# Fitting a nanobody to the UPF0235 protein HT051_01075

How can a binder grip a surface where nonpolar side chains lie among carboxylates? Burying the former is favorable, while stripping water from the latter is costly unless polar partners replace it. The bacterial UPF0235 protein HT051_01075 poses this problem across a helix and neighboring strands. All structures and outcomes here are computed predictions, with no binding measured.

Target: MLAVRLTPKSSRDGVDGAELHGEETYLKARVRALPSEGAANKALEKLIAKWLRVPGSSVSVAQGGKSRLKQVKIDGDPEELASKIEALLAS

Starting nanobody: EVQLVESGGGVVQPGGSLRLSCVASRINSPVLFMAWYRQTPGNQRDWLATIDIGGSTQYADSVKGRFTVSRDNAKNTVYLQMNSLRPEDTALYYCRDALLQYWGQGTLVTVSS

The two are predicted to dock like this:
């Protein structure tokens, strides 16, 4: 599970890094898609799959449908995914 | 096979001090955000503090001034220094990879009069 703060209706799709804010820690992401329930979530799934270079079917918004703070499930080897995410964020 | 292992829990008297350790294993890169939580029976886990890879920290108001988080990136280890312990600090203490949301198994701290 990956916590993501999603900004819809943006000028671009992108991952903006991670942020520590109070007790919350999350990945910052933005998508062009409008903030309707399904459109923004679907765009986020596609963005994360592209960012991690994993199949789109392995990424789903598991929780936070209306909320800007989403819980994103990513199927795969947890150690490999953890290393990949940390390497991407450290670069 | 990402694994977080807490240690350093035990029994201390009120006013005492204890240092907890959290080791992240089987990751080549350091954990970017590590958090400490605690839990008493029947309650939710309460956030205590988070430290980022650069050493920046945030604390819950309830422990600010008494608890200090630090890290040793070469050992991929994060510490929780607990001072001026009170009986209400008795809990199971967990570390968490705050971004990827992995939990450790917990280490028990008992502050007994």
């Amino acid at each position: 599970m990956l916590a993501v703060r999603l900004t819809p209706k943006s000028s671009r799709d992108g991952v903006d890094g991670a942020e520590l804010h109070g007790e919350e820690t999350y990945l910052k992401a933005r998508v062009r898609a409008l903030p309707s329930e399904g459109a923004a979530n679907k765009a986020l799934e596609k963005l994360i799959a592209k960012w991690l270079r994993v199949p789109g079917s392995s990424v789903s918004v598991a929780q936070g449908g209306k909320s800007r703070l989403k819980q994103v499930k990513i199927d795969g080897d947890p150690e490999e995914l953890a290393s990949k995410i940390e390497a991407l964020l450290a670069s | 096979e990402v694994q977080l292992v807490e240690s350093g829990g035990g029994v201390v008297q009120p006013g005492g001090s204890l240092r907890l350790s959290c080791v992240a294993s089987r990751i080549n890169s350091p954990v970017l955000f590590m958090a400490w939580y605690r839990q008493t029976p029947g309650n939710q886990r309460d956030w205590l503090a988070t430290i980022d890879i650069g050493g920046s920290t945030q604390y819950a108001d309830s422990v600010k001034g008494r608890f200090t988080v630090s890290r040793d990136n070469a050992k991929n280890t994060v510490y929780l220094q607990m001072n001026s312990l009170r009986p209400e600090d008795t809990a199971l203490y967990y570390c968490r990879d705050a971004l990827l949301q992995y939990w450790g198994q917990g280490t028990l701290v008992t502050v007994s009069s």

Numbering is sequential along each chain, without an antibody scheme. Mutations are always in the nanobody, and each variant is built from and compared with the running best.

## 1. L32N/D97E

In CDR1, Leu32 rests against Glu86 and Leu89 of the target helix. In CDR3, Asp97 sits near the like charge of Glu86. The pair is predicted to be beneficial and becomes the running best. Asn32 hydrogen-bonds to the side chain and backbone of Glu86, which may explain the gain, since Glu97 still faces that negative charge.

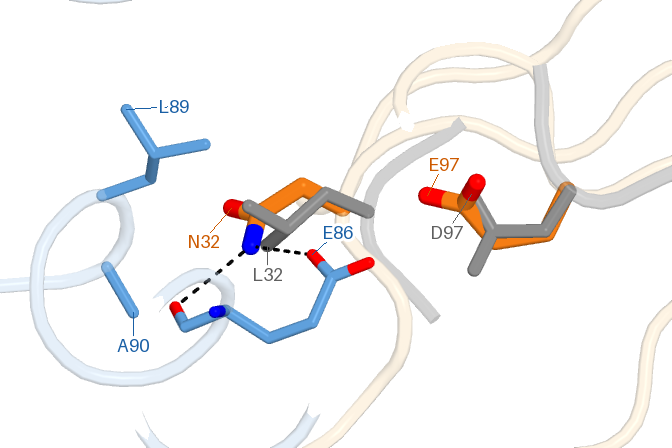
L32N/D97E beside target Glu86, Leu89 and Ala90, with old side chains gray, new ones orange and target residues blue. The close-ups each come from a single predicted structure, whose polar contacts are dashed; the text follows the consensus of the predictions, so the two can differ.

## 2. V31K/N32L/A98Q

Val31 grazes target Glu86, Asn32 hydrogen-bonds to it, and Ala98 in CDR3 touches target Thr25. This variant ranks better and is carried forward. Lys31 lies against Glu86, the restored Leu32 covers target Ala82, Ile85 and Glu86, and Gln98 hydrogen-bonds to Thr25 and the target's Glu23 backbone. Asn32's bonds thus appear dispensable, though no single mutation can be credited.

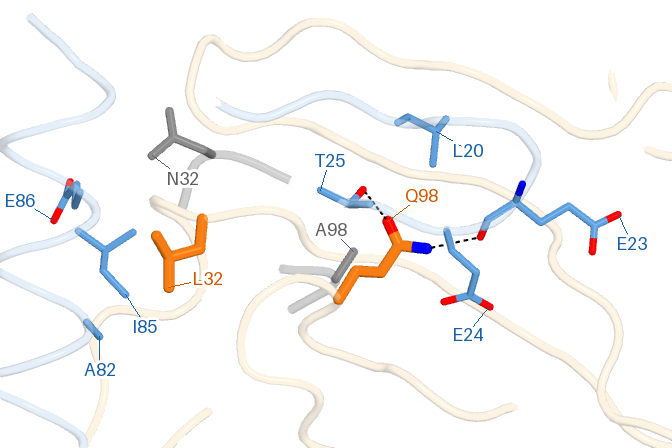
N32L and A98Q near target Glu23, Thr25, Ala82, Ile85 and Glu86.

## 3. L99V/L100I

In CDR3, Leu99 nestles among target Leu2, Ala18, Tyr26 and Leu27, pairing its backbone with Ala3. Leu100 meets target Leu2, Ala82 and Ile85. The mutations are predicted to be strongly deleterious and are discarded. No reliable complex emerges. Both replacements branch close to the backbone, so shape may matter here as well as hydrophobicity.

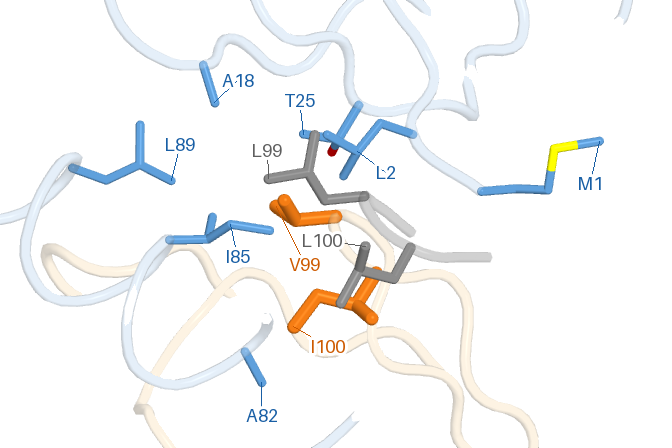
L99V/L100I among target Leu2, Ala18, Ala82 and Ile85.

## 4. I27P/P30L

Neither Ile27 nor Pro30 in CDR1 touches the target consistently. Mutating them is predicted to improve binding, and both changes stay. Pro27 only brushes target Glu79 and Leu30 remains unengaged, but the nanobody's Asn28 gains hydrogen bonds to Glu79. Moving the proline may reshape the loop to present this neighbor.

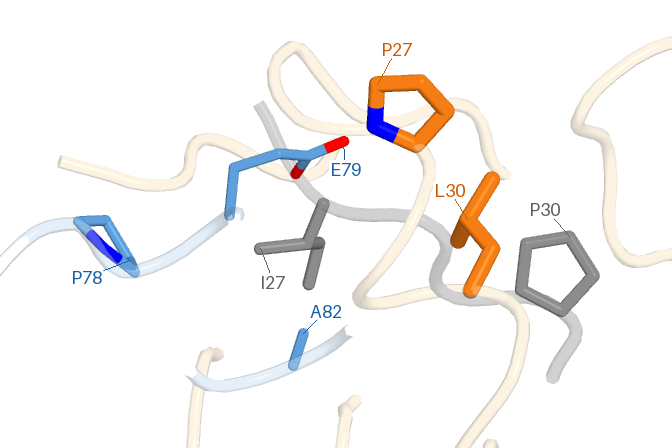
I27P/P30L near target Pro78, Glu79 and Ala82.

## 5. P27I/K31V/Q58E

Pro27 skims target Glu79, Lys31 contacts target Glu86, and Gln58 in CDR2 leans on target Leu20. The variant ranks far worse and is dropped. Ile27 reaches target Ala82 and Glu58 bonds to the target's Gly22 backbone, but Val31 disengages and Asn28 loses hydrogen bonds to Glu79. A disturbed CDR1 and added negative charge near an acidic surface are both plausible causes.

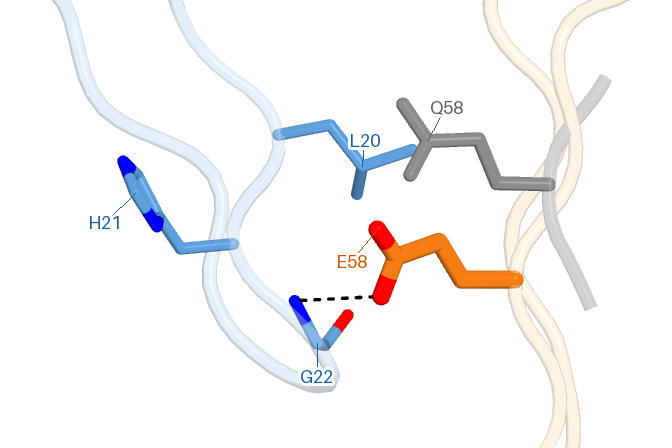
Q58E beside target Leu20, His21 and Gly22.

## 6. N28S/T57A

Asn28 hydrogen-bonds to target Glu79, whereas Thr57 in CDR2 has no lasting contact. This design is expected to be a stronger binder and becomes the running best. Ser28 still bonds to Glu79 and also touches target Ala82 and Ser83, while Ala57 stays clear. The smaller serine may let the loop settle closer to the helix.

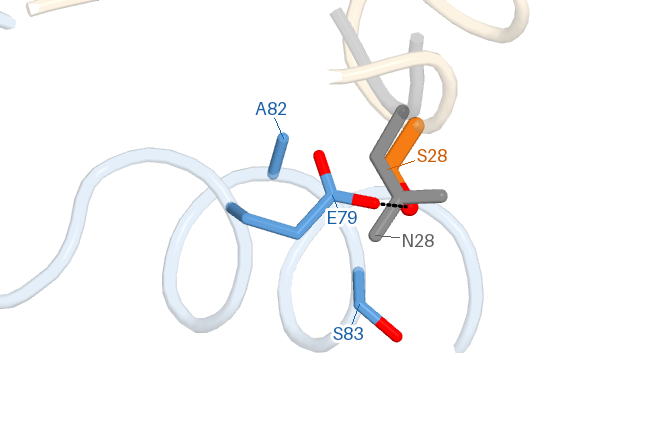
N28S beside target Glu79, Ala82 and Ser83.

## 7. S29E/F33L/Q98Y

Ser29 lightly touches target Glu79 and Ala82, Phe33 covers target Ala18, Glu19 and Thr25, and Gln98 bonds to target Glu23 and Thr25. The combination is predicted to impair binding severely and is rejected. Its placement is uncertain. An acid near Glu79, a lost aromatic face or a lost amide could each contribute.

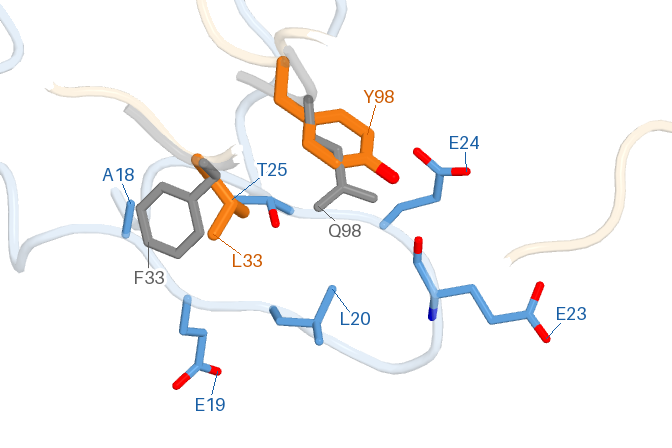
Q98Y and F33L laid onto the earlier design's pose, near target Ala18, Glu19, Glu23 and Thr25.

## 8. R96K/L100E

Arg96 in CDR3 forms a salt bridge with target Glu24, and Leu100 lies between target Leu2, Ala82 and Ile85. The variant ranks much worse, leaving the running best unchanged. Lys96 loses the bridge despite keeping its charge. Glu100 loses Leu2 and brings a carboxylate against Ala82 and Ile85, which probably cannot repay its dehydration.

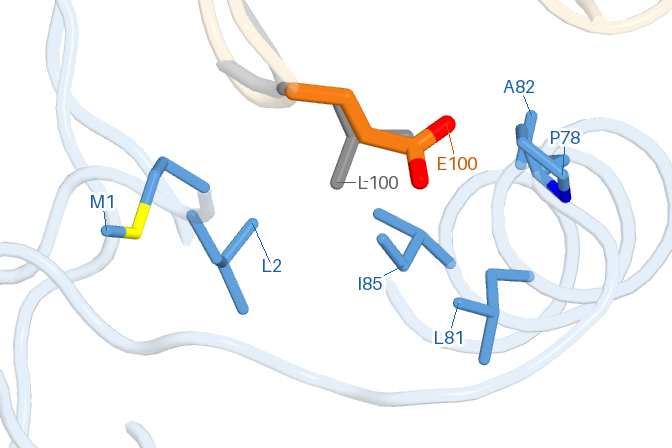
L100E among target Leu2, Ala82 and Ile85.

## 9. T50I/L99W

Thr50 in CDR2 touches target Leu20, while Leu99 occupies the patch around target Leu2 and Leu27. A far weaker binder is expected, so neither mutation is kept. The model finds no dependable arrangement. Tryptophan may be too large for leucine's place, although Ile50 could share the blame.

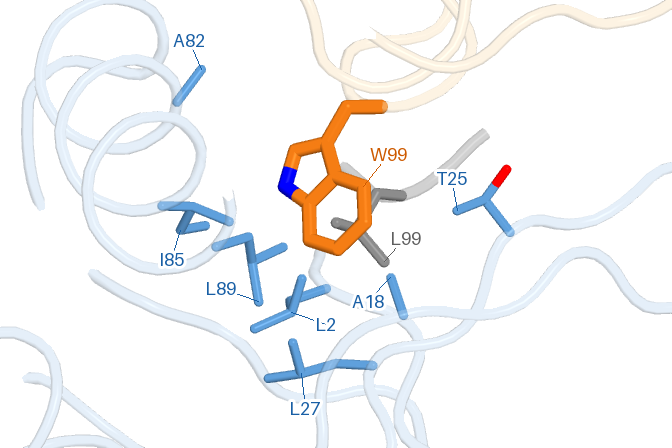
L99W among target Leu2, Ala18, Thr25 and Leu27.

## 10. T50F/Q101L

Thr50 adjoins target Leu20. Gln101 in CDR3 touches target Ala3 and hydrogen-bonds to Gln71 and the Met1 backbone. These mutations are predicted to be deleterious and are set aside. Phe50 keeps the Leu20 contact, and Leu101 touches Ala3 and Gln71 without the hydrogen bonds, suggesting that nonpolar contact is a poor substitute there.

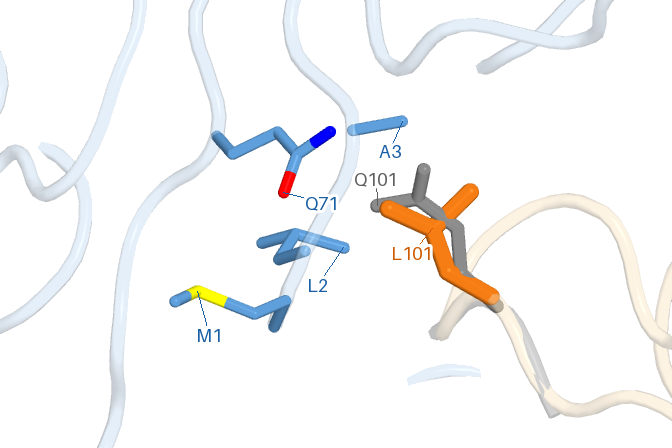
Q101L beside target Met1, Leu2, Ala3 and Gln71.

## 11. L32Y/Q101V

Leu32 sits against target Ala82, Ile85 and Glu86, and Gln101 bonds to target Met1 and Gln71. This pair ranks far worse and is abandoned. With no trustworthy complex to inspect, the reasons are tentative: tyrosine may crowd the helix, and valine lacks glutamine's amide.

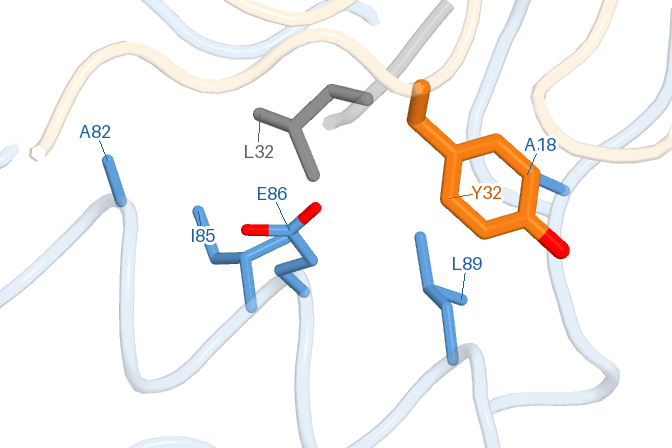
L32Y near target Ala82, Ile85, Glu86 and Leu89.

## 12. I53T/Y102G

Ile53 in CDR2 contacts target Leu89, and Tyr102 in CDR3 just reaches target Pro78. The changes are predicted to impair binding and are not retained. Thr53 hardly meets Leu89, Gly102 has no partner, and Leu99 slips away from target Leu2. Trimming the edges may loosen the center too.

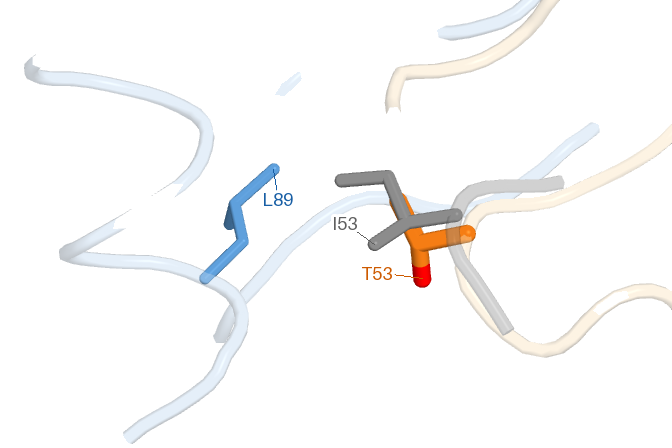
I53T beside target Leu89.

## 13. R26K/F33D

Arg26 in CDR1 lies against target Glu79, and Phe33 spans target Ala18, Glu19 and Thr25. The variant is expected to be a much weaker binder and is discarded. It has no well-defined docking position. Aspartate removes the ring and adds negative charge near Glu19, a likelier cause than the conservative lysine.

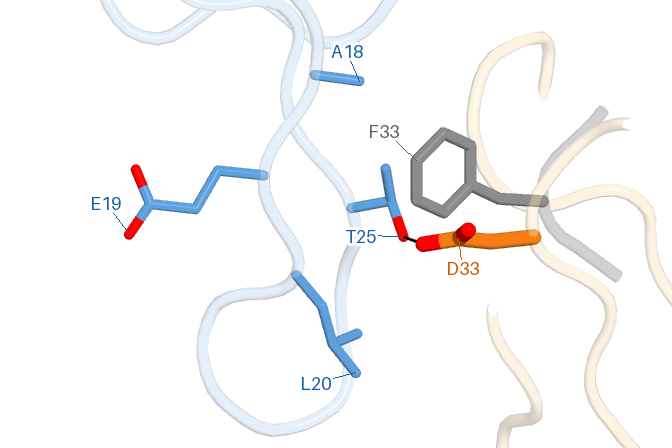
F33D near target Ala18, Glu19, Leu20 and Thr25.

## 14. Q58N/L99Q

Gln58 touches target Leu20, and Leu99 contacts target Leu2, Ala18, Tyr26 and Leu27. Predicted to be strongly deleterious, the pair is dropped. No convincing complex results. Glutamine roughly matches leucine in size, but its amide probably suits this nonpolar patch poorly; the shorter Asn58 may also contribute.

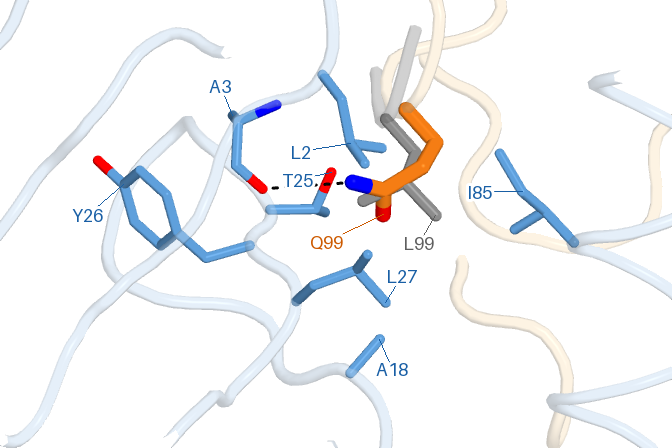
L99Q among target Leu2, Ala18, Tyr26 and Leu27.

## 15. L32N/F33Q

Leu32 faces the target helix at Ala82, Ile85 and Glu86, while Phe33 faces the strands at Ala18, Glu19 and Thr25. The variant ranks far worse and is rejected. Its binding mode is unresolved. Asn32 was accommodated in variant 1, so suspicion falls on losing the Phe33 ring, although the surrounding sequence has since changed.

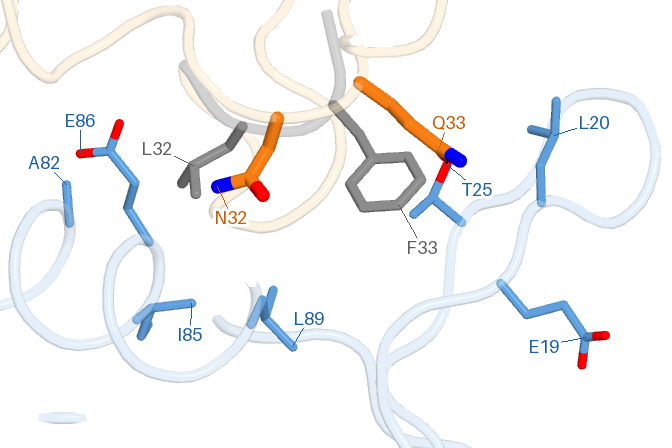
F33Q and L32N near target Glu19, Thr25, Ile85 and Glu86.

## 16. K31V/Q98S

Lys31 rests on target Glu86, and Gln98 hydrogen-bonds to target Thr25 and the Glu23 backbone. Binding is predicted to be greatly impaired, and the running best stands. Val31 again disengages, Ser98 touches Thr25 without hydrogen bonding, and Ser28 loses its bonds to target Glu79. A new salt bridge from Arg26 to Glu79 does not compensate. Both replacements seem too short to reach the former partners.

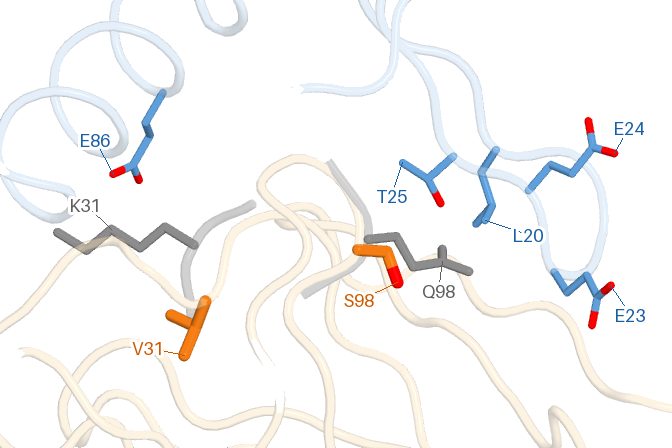
Q98S and K31V near target Glu23, Thr25 and Glu86.

## 17. L100N/Q101R

Leu100 contacts target Leu2, Ala82 and Ile85, and Gln101 bonds to target Met1 and Gln71. This variant ranks much worse and is not kept. The model cannot place it reliably. Asparagine probably suits the nonpolar patch poorly, and arginine may not reproduce glutamine's bonding geometry.

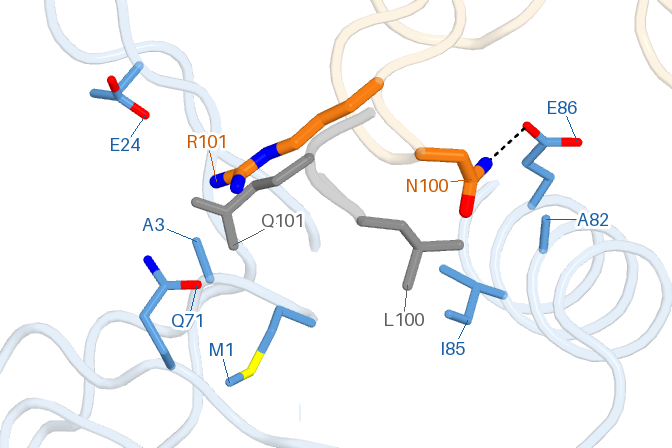
Q101R and L100N near target Met1, Gln71, Ala82 and Ile85.

## What the target wants

Variant 6 is the best design overall. It ranks far better than the start, has a confidently predicted interface, and carries I27P/N28S/P30L/V31K/T57A/D97E/A98Q.

Final nanobody: EVQLVESGGGVVQPGGSLRLSCVASRPSSLKLFMAWYRQTPGNQRDWLATIDIGGSAQYADSVKGRFTVSRDNAKNTVYLQMNSLRPEDTALYYCREQLLQYWGQGTLVTVSS

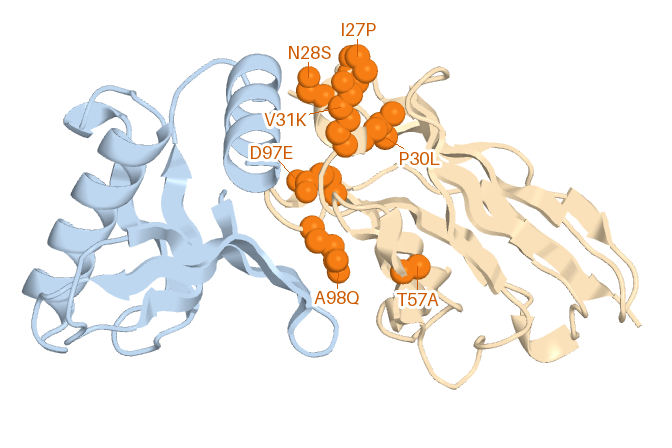
The final complex, with the target pale blue, the nanobody pale orange and side chains that differ from the start as orange spheres.

Because every variant combines mutations, preferences at single positions remain inferences. The predictions favor a nonpolar center: nanobody Leu99 and Leu100 between the target's strands and helix, Phe33 over target Ala18 and Thr25, and Leu32 and Ile53 along the helix.

Around that center, they favor polar side chains of suitable reach. Ser28, beside Pro27, bonds to target Glu79; Lys31 meets target Glu86; and Arg96 pairs with target Glu24. Gln98 bonds to target Glu23 and Thr25, and Gln101 to target Met1 and Gln71.

The predictions argue against reshaping the CDR3 leucines or making them polar, removing the ring at 33, giving up the glutamine amides at 98 and 101, and introducing new negative charges at this already acidic site.